Engineer: The target is a bacterial cytoplasmic protein, possibly just one domain of it: MSGHRDPGLDTLLDLDGQMLFVDPEGGHWVKFIVTRVPASPEKPHGLDYSLTLHGPSGERLVGFDNAHPVGRGRRGEPMDHRHRLQTVKPYAYEDAATLLADFWQAVDAVLKERGAL

The starting nanobody is: QVQLVESGGGLVQPGGSLRLSCAASGFTVSKAFMTWVRQAPGKGPEWIADIVADFSYNRDDSTKGRFTISRDNAKNTLYLQMTSLKPEDTALYYCTAQDPQEGPGGPTEIYRGPGTQVTVSS

This is the structural model for those sequences.
């Protein structure tokens, strides 16, 4: 059982496969995809994850994931990154609780900008 | 059948405190996405705070630092501790739930209770 020294990991794994409405009108939702994988230099936390916010048309507004290299795609570097609209930036994974907090903060910021909150 | 029942509202003077309760049945609070929402007459709903598992988040800047969401899993009950109450906090307060274990793809609806009125007035 990997990840038991990772605060919030059980909470994050329990969310796998879930979709949650995140505004009162039910027009925006988040989706969680989280699986355990063998730890590697690219995935030192031993996780594949994709946390996304979607708008009413299904468009992705926010994404935190580690499925693909960011920028130049260098070997042996962590692949964690985050999306906001068309912007992609590296993301420094600390633990699952911090990941969830950072994702929720990004979700909240976008919902406020769109007048959904 | 899912039920949510709020209590603990009432009339309070500015600067006062209240603790709201949301008793849940028909699902397990510890596994659900739970929120507190308020709505004043003529205004849209405002999401105050939410909790999933042991992760909580305060969404409303105007109540941050004054309102705290929590739950007691043994009592299957969600709480909102309110302090430093102001007249602008006057609203109907209700809890909501989305039960991710309701189906294989997650929740199919947002459940809400009838709410409890909080009135802050001199």
């Amino acid at each position: 059982m990997s990840g038991h020294r990772d605060p919030g990991l059980d909470t994050l794994l329990d969310l796998d496969g879930q979709m949650l409405f995140v505004d009162p009108e039910g027009g925006h939702w988040v989706k969680f995809i989280v699986t355990r994988v063998p730890a590697s230099p690219e995935k030192p936390h031993g996780l594949d994850y994709s946390l996304t916010l979607h708008g009413p048309s299904g468009e992705r507004l926010v994404g935190f994931d580690n499925a693909h290299p960011v920028g130049r795609g260098r070997r042996g570097e962590p692949m964690d990154h985050r999306h906001r609209l068309q912007t992609v930036k590296p993301y420094a994974y600390e633990d699952a609780a911090t990941l969830l907090a950072d994702f929720w903060q990004a979700v909240d910021a976008v919902l406020k900008e769109r007048g959904a909150l | 059948q899912v039920q949510l029942v709020e209590s603990g509202g009432g009339l309070v003077q500015p600067g006062g405190s209240l603790r709201l309760s949301c008793a849940a049945s028909g699902f397990t609070v510890s596994k659900a996405f739970m929120t507190w929402v308020r709505q004043a007459p003529g205004k849209g709903p405002e999401w105050i705070a939410d909790i999933v598992a042991d992760f909580s988040y305060n969404r409303d800047d105007s109540t941050k630092g004054r309102f705290t969401i929590s739950r007691d899993n043994a009592k299957n009950t969600l709480y909102l501790q309110m302090t430093s109450l102001k007249p602008e906090d006057t609203a109907l307060y209700y809890c909501t739930a989305q039960d991710p274990q309701e189906g294989p793809g997650g929740p199919t609806e947002i459940y809400r209770g009838p709410g409890t009125q909080v009135t802050v007035s001199s």

How does it sit?

Analyst: Every structure here, and every verdict on whether binding rises, falls or holds, is computed rather than measured. Numbering is sequential along each chain, not by an antibody scheme.

The binder's CDR2 lies against helices: V52 meets target L15, F55 and Y57 gather around target W104, and R59 hydrogen-bonds to target V22 and K112. F33 in CDR1 touches target L20 and W104. CDR3 covers the target's strand from Q18 to F21, while framework W47 rests on the loop that follows and framework D61 forms a salt bridge with target K112.

Engineer: Each step alters the best design so far, the parent. What does F55M in CDR2 do?

Analyst: It makes a poorer predicted binder. Phenylalanine lies against target L100, A101 and W104; methionine keeps only L100 of these and picks up target T11. Binder R59 also loses its hydrogen bonds. A broad ring probably fits this helical surface better than a flexible chain.

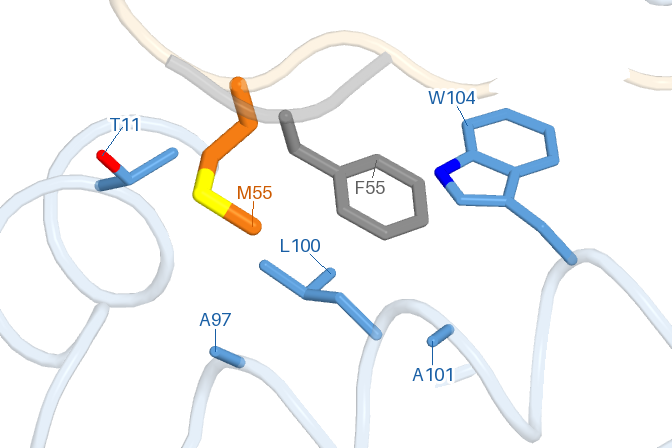
F55M, with the old side chain gray, the new one orange, and target T11, A97, L100, A101 and W104 blue. In every panel, a dashed line is a polar contact in that particular model; the description keeps to bonds found in a majority of the models.

Engineer: And P100H, in CDR3?

Analyst: Predicted binding is about the same, so the parent stays. Proline rests on target Q18, whereas histidine only grazes Q18, M19 and L20. Binder T108 gains contacts with that strand as P107 loses them, which may even things out.

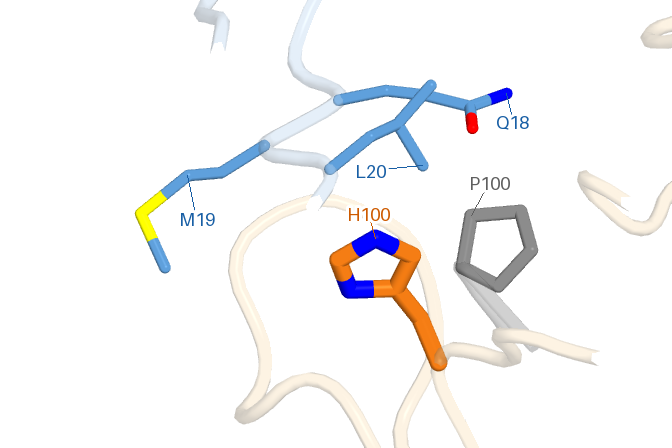
P100H near target Q18, M19 and L20, with the old binder laid onto the new pose.

Engineer: What about D54E in CDR2?

Analyst: That one is a poorer predicted binder. Aspartate hardly reaches target T11, and the longer glutamate hydrogen-bonds to it. The contacts don't explain the decline.

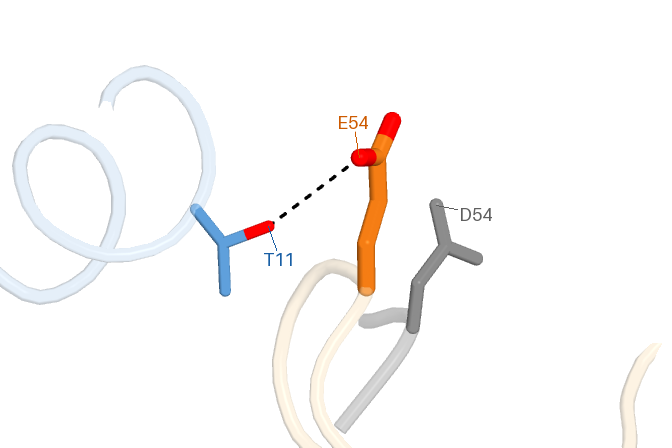
D54E beside target T11.

Engineer: How does Y57I fare, in the same loop?

Analyst: It is a far poorer predicted binder. Tyrosine lies against target W104, Q105 and D108 and hydrogen-bonds to D108. With isoleucine, the complex cannot be modelled with confidence. Losing both the flat ring and its polar group is a plausible cause.

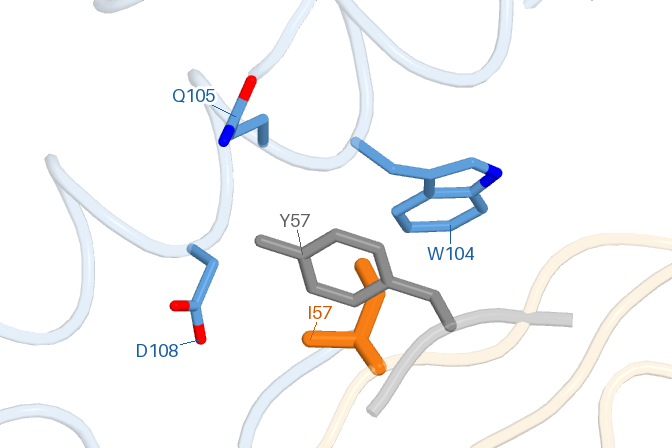
Y57I with target W104, Q105 and D108.

Engineer: Back in CDR3, what does P100V give?

Analyst: A comparable predicted binder, which isn't kept. Valine gives up proline's contact with target Q18 and finds no lasting partner, while binder W47 gains target L117 and binder P107 leaves target L20. Proline's contact seems dispensable.

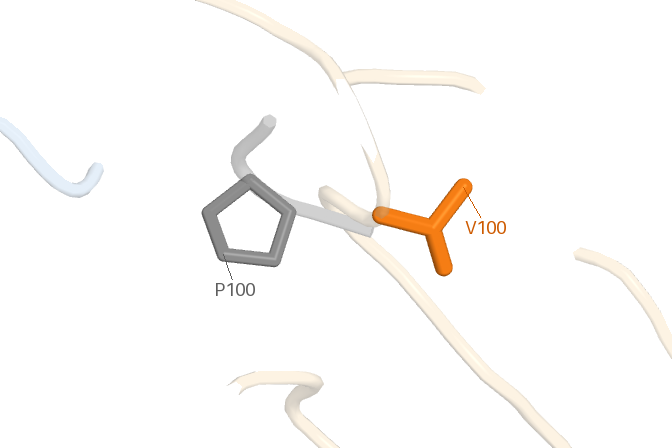
P100V, with the old binder laid onto the new pose and no target residue close enough to draw.

Engineer: And R59I in CDR2?

Analyst: The result is a much poorer predicted binder. Arginine hydrogen-bonds to the backbone of target V22, and its own backbone bonds to target K112. Isoleucine's short side chain has no hydrogen-bond donor, which may matter, but there is no reliable placement to inspect.

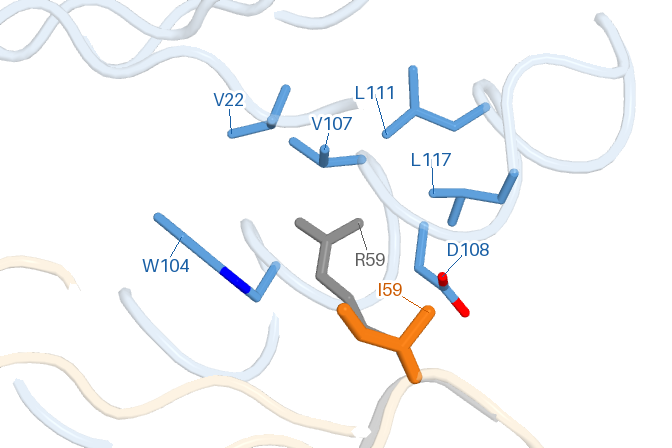
R59I laid onto the earlier design's pose, among target V22, W104, D108 and L117.

Engineer: What happens with V52E, also in CDR2?

Analyst: Predicted binding falls sharply. Valine sits against target L15, and the glutamate variant has no dependable pose. Putting a charge beside that hydrophobic side chain is probably costly.

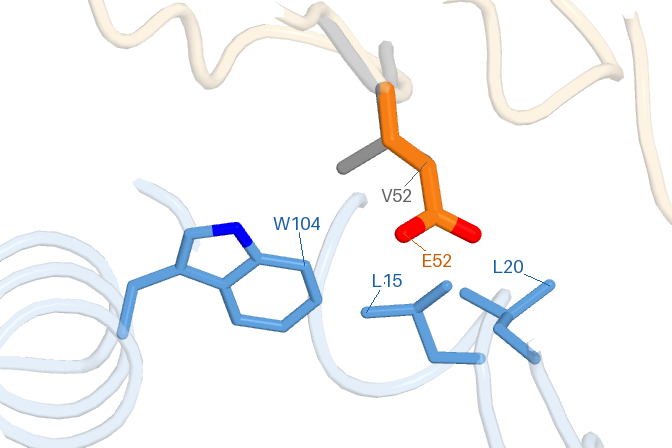
V52E laid onto the earlier design's pose, with target L15, L20 and W104.

Engineer: How about P100N?

Analyst: It is neither a better nor a poorer predicted binder, and proline stays. Asparagine keeps no stable hold on target Q18 or its neighbours. Binder T108 bonds to the backbone of target M19 while binder P107 lets go of target M19 and L20, suggesting an adaptable loop.

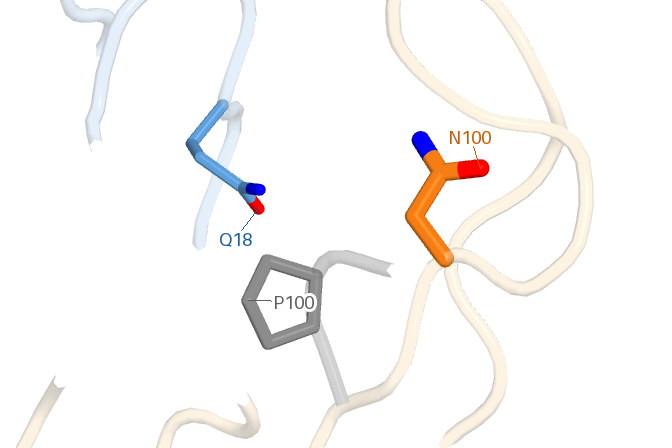
P100N near target Q18.

Engineer: What does R59W do?

Analyst: It yields a far poorer predicted binder. No trustworthy pose emerges, so nothing shows what replaces arginine's hydrogen bonds. Bulk alone apparently cannot stand in for a flexible, charged side chain.

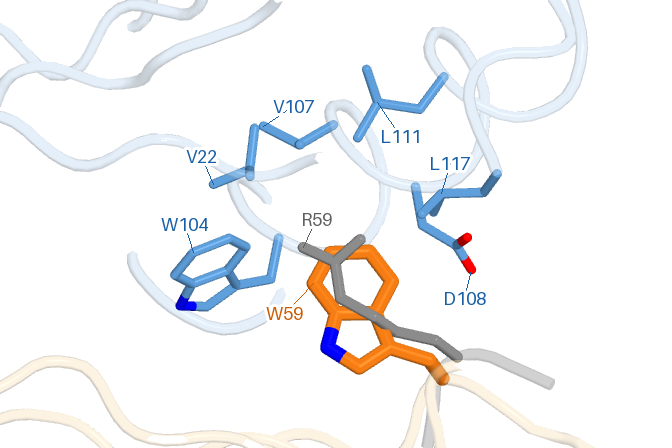
R59W among target V22, W104, D108 and L117.

Engineer: And R59E?

Analyst: Again a much poorer predicted binder, with its placement uncertain. Glutamate cannot donate a hydrogen bond to the backbone of target V22, and nearby target D108 may repel it.

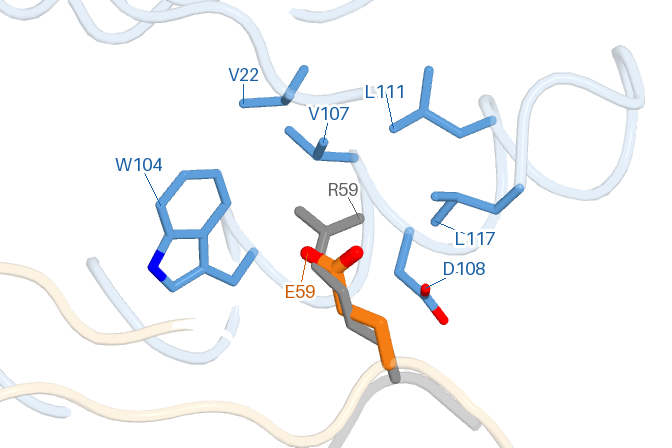
R59E with target V22, W104, D108 and L117.

Engineer: What comes of P100L?

Analyst: A better predicted binder, which becomes the parent. Leucine keeps the contact with target Q18 and extends to L20. Binder Q101 gains a backbone hydrogen bond to target Q18 and binder W47 meets target L117, although R59 loses its bond to target V22. Leucine may combine reach and hydrophobicity in a way that histidine, valine and asparagine don't.

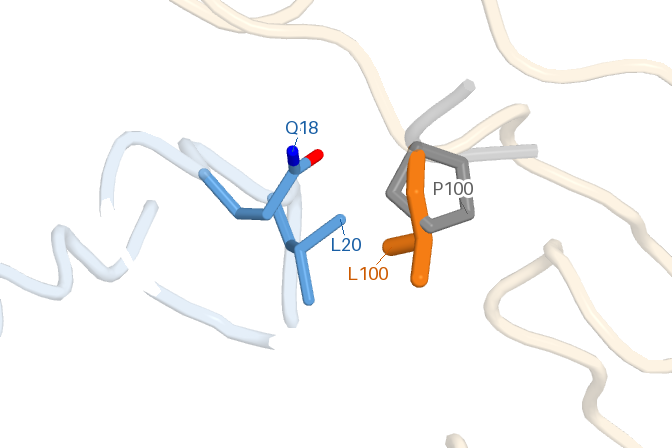
P100L with target Q18 and L20.

Engineer: Further along CDR3, what about G106L?

Analyst: This replacement makes a better predicted binder and is carried forward with P100L. Glycine only brushes target M19, whereas leucine nestles against M19, F21 and W29. Binder D50 also gains a hydrogen bond to target W104, while binder P107 leaves M19. Covering that hydrophobic patch is the likely benefit.

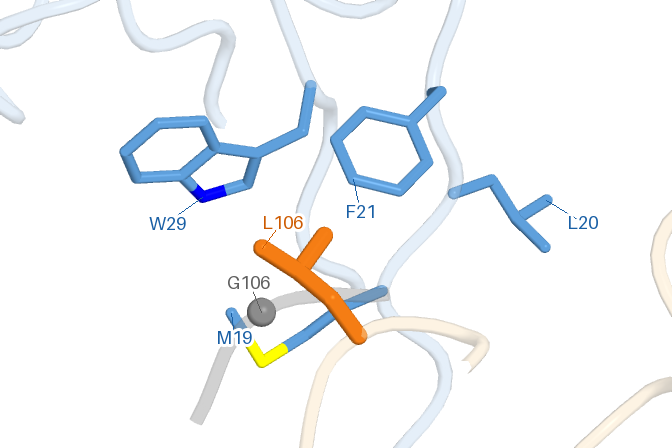
G106L with target M19, L20, F21 and W29.

Engineer: How does Y57H compare?

Analyst: It is a better predicted binder, so the parent now carries Y57H+P100L+G106L. Going into this step, tyrosine touches target W104, Q105 and D108 but no longer hydrogen-bonds to D108. Histidine makes that bond and stays against W104. Binder F55 gains target A97 and binder R59 gains target L117, though the bonds from D50 to target W104 and from R59 to target K112 go. The smaller polar ring may let CDR2 settle more snugly.

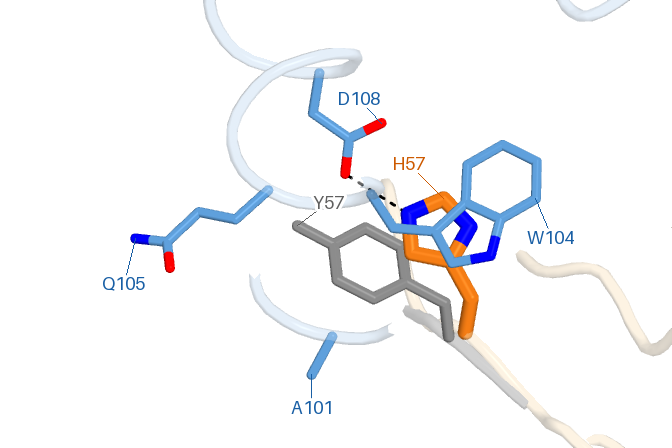
Y57H beside target A101, W104, Q105 and D108.

Engineer: And R59H on that parent?

Analyst: That is a far poorer predicted binder. In this parent, arginine bonds to the backbone of target V22, touches L117 and forms a salt bridge with D108. Histidine touches target W104 and hydrogen-bonds to D108 and K112, but loses V22, L117 and the salt bridge. Together with the other replacements here, this suggests that both length and positive charge matter.

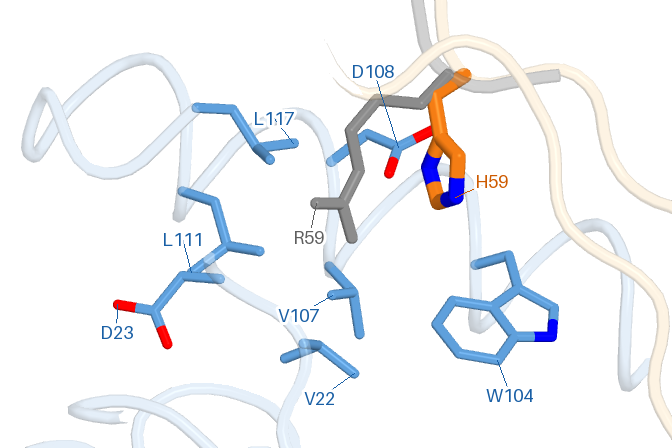
R59H among target V22, W104, D108 and L117.

Engineer: What does F33V do in CDR1?

Analyst: Predicted binding drops steeply. Phenylalanine spans target L20, V22 and W104, while valine reaches only L20. The large ring probably fills the space between the target's strand and helix.

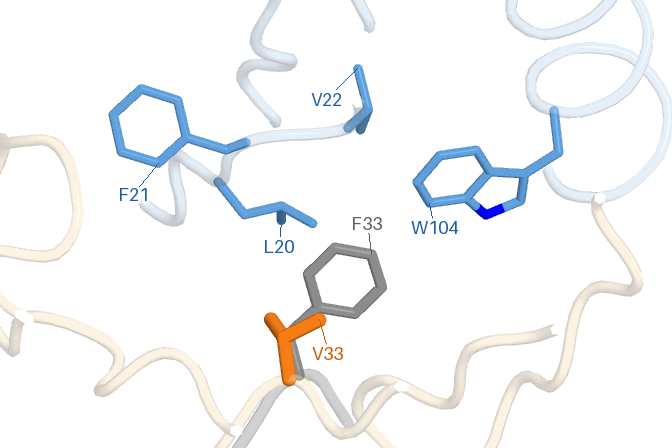
F33V with target L20, F21, V22 and W104.

Engineer: And L106M in CDR3?

Analyst: Predicted binding is essentially unchanged, and leucine stays. Methionine covers the same target residues, M19, F21 and W29, so either hydrophobic chain seems to serve.

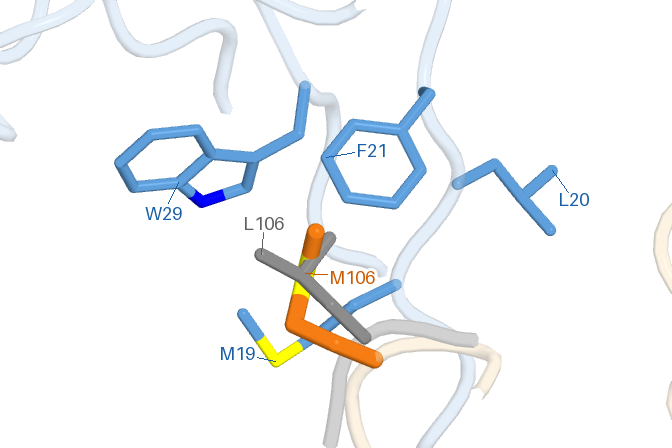
L106M with target M19, L20, F21 and W29.

Engineer: What about H57L?

Analyst: It gives a much poorer predicted binder. Leucine still touches target W104 but loses histidine's contact and hydrogen bond with D108. Binder R59 also loses its bond to target V22 and its packing against D108. As with isoleucine, a purely hydrophobic side chain appears insufficient here.

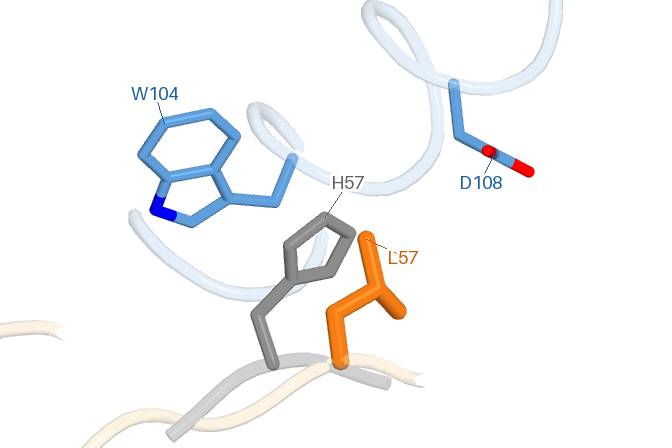
H57L beside target W104 and D108.

Engineer: Which design comes out best overall?

Analyst: Y57H+P100L+G106L, a far better predicted binder than the start, with a confidently modelled interface: QVQLVESGGGLVQPGGSLRLSCAASGFTVSKAFMTWVRQAPGKGPEWIADIVADFSHNRDDSTKGRFTISRDNAKNTLYLQMTSLKPEDTALYYCTAQDLQEGPGLPTEIYRGPGTQVTVSS

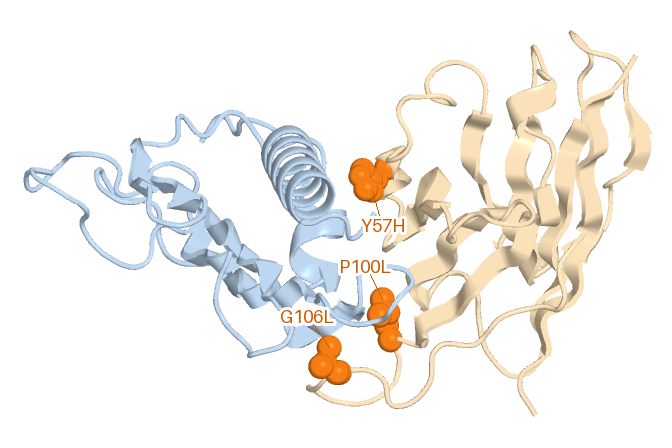
The whole final complex, with the target pale blue, the binder pale orange, and side chains that differ from the start as orange spheres.

Engineer: So what does this target want from a binder?

Analyst: The predictions favor rings around target W104: phenylalanine at binder positions 33 and 55, and at 57 a ring that can hydrogen-bond to target D108, with histidine ahead of tyrosine. They favor arginine at 59, linking target V22 and D108. In CDR3, they favor leucine at 100 beside target Q18, and leucine or methionine at 106 over target M19, F21 and W29.

They argue against giving up the rings at binder 33 or 55, placing an aliphatic side chain at 57, replacing arginine at 59, lengthening aspartate 54 to glutamate, or putting a negative charge at 52, where valine meets target L15.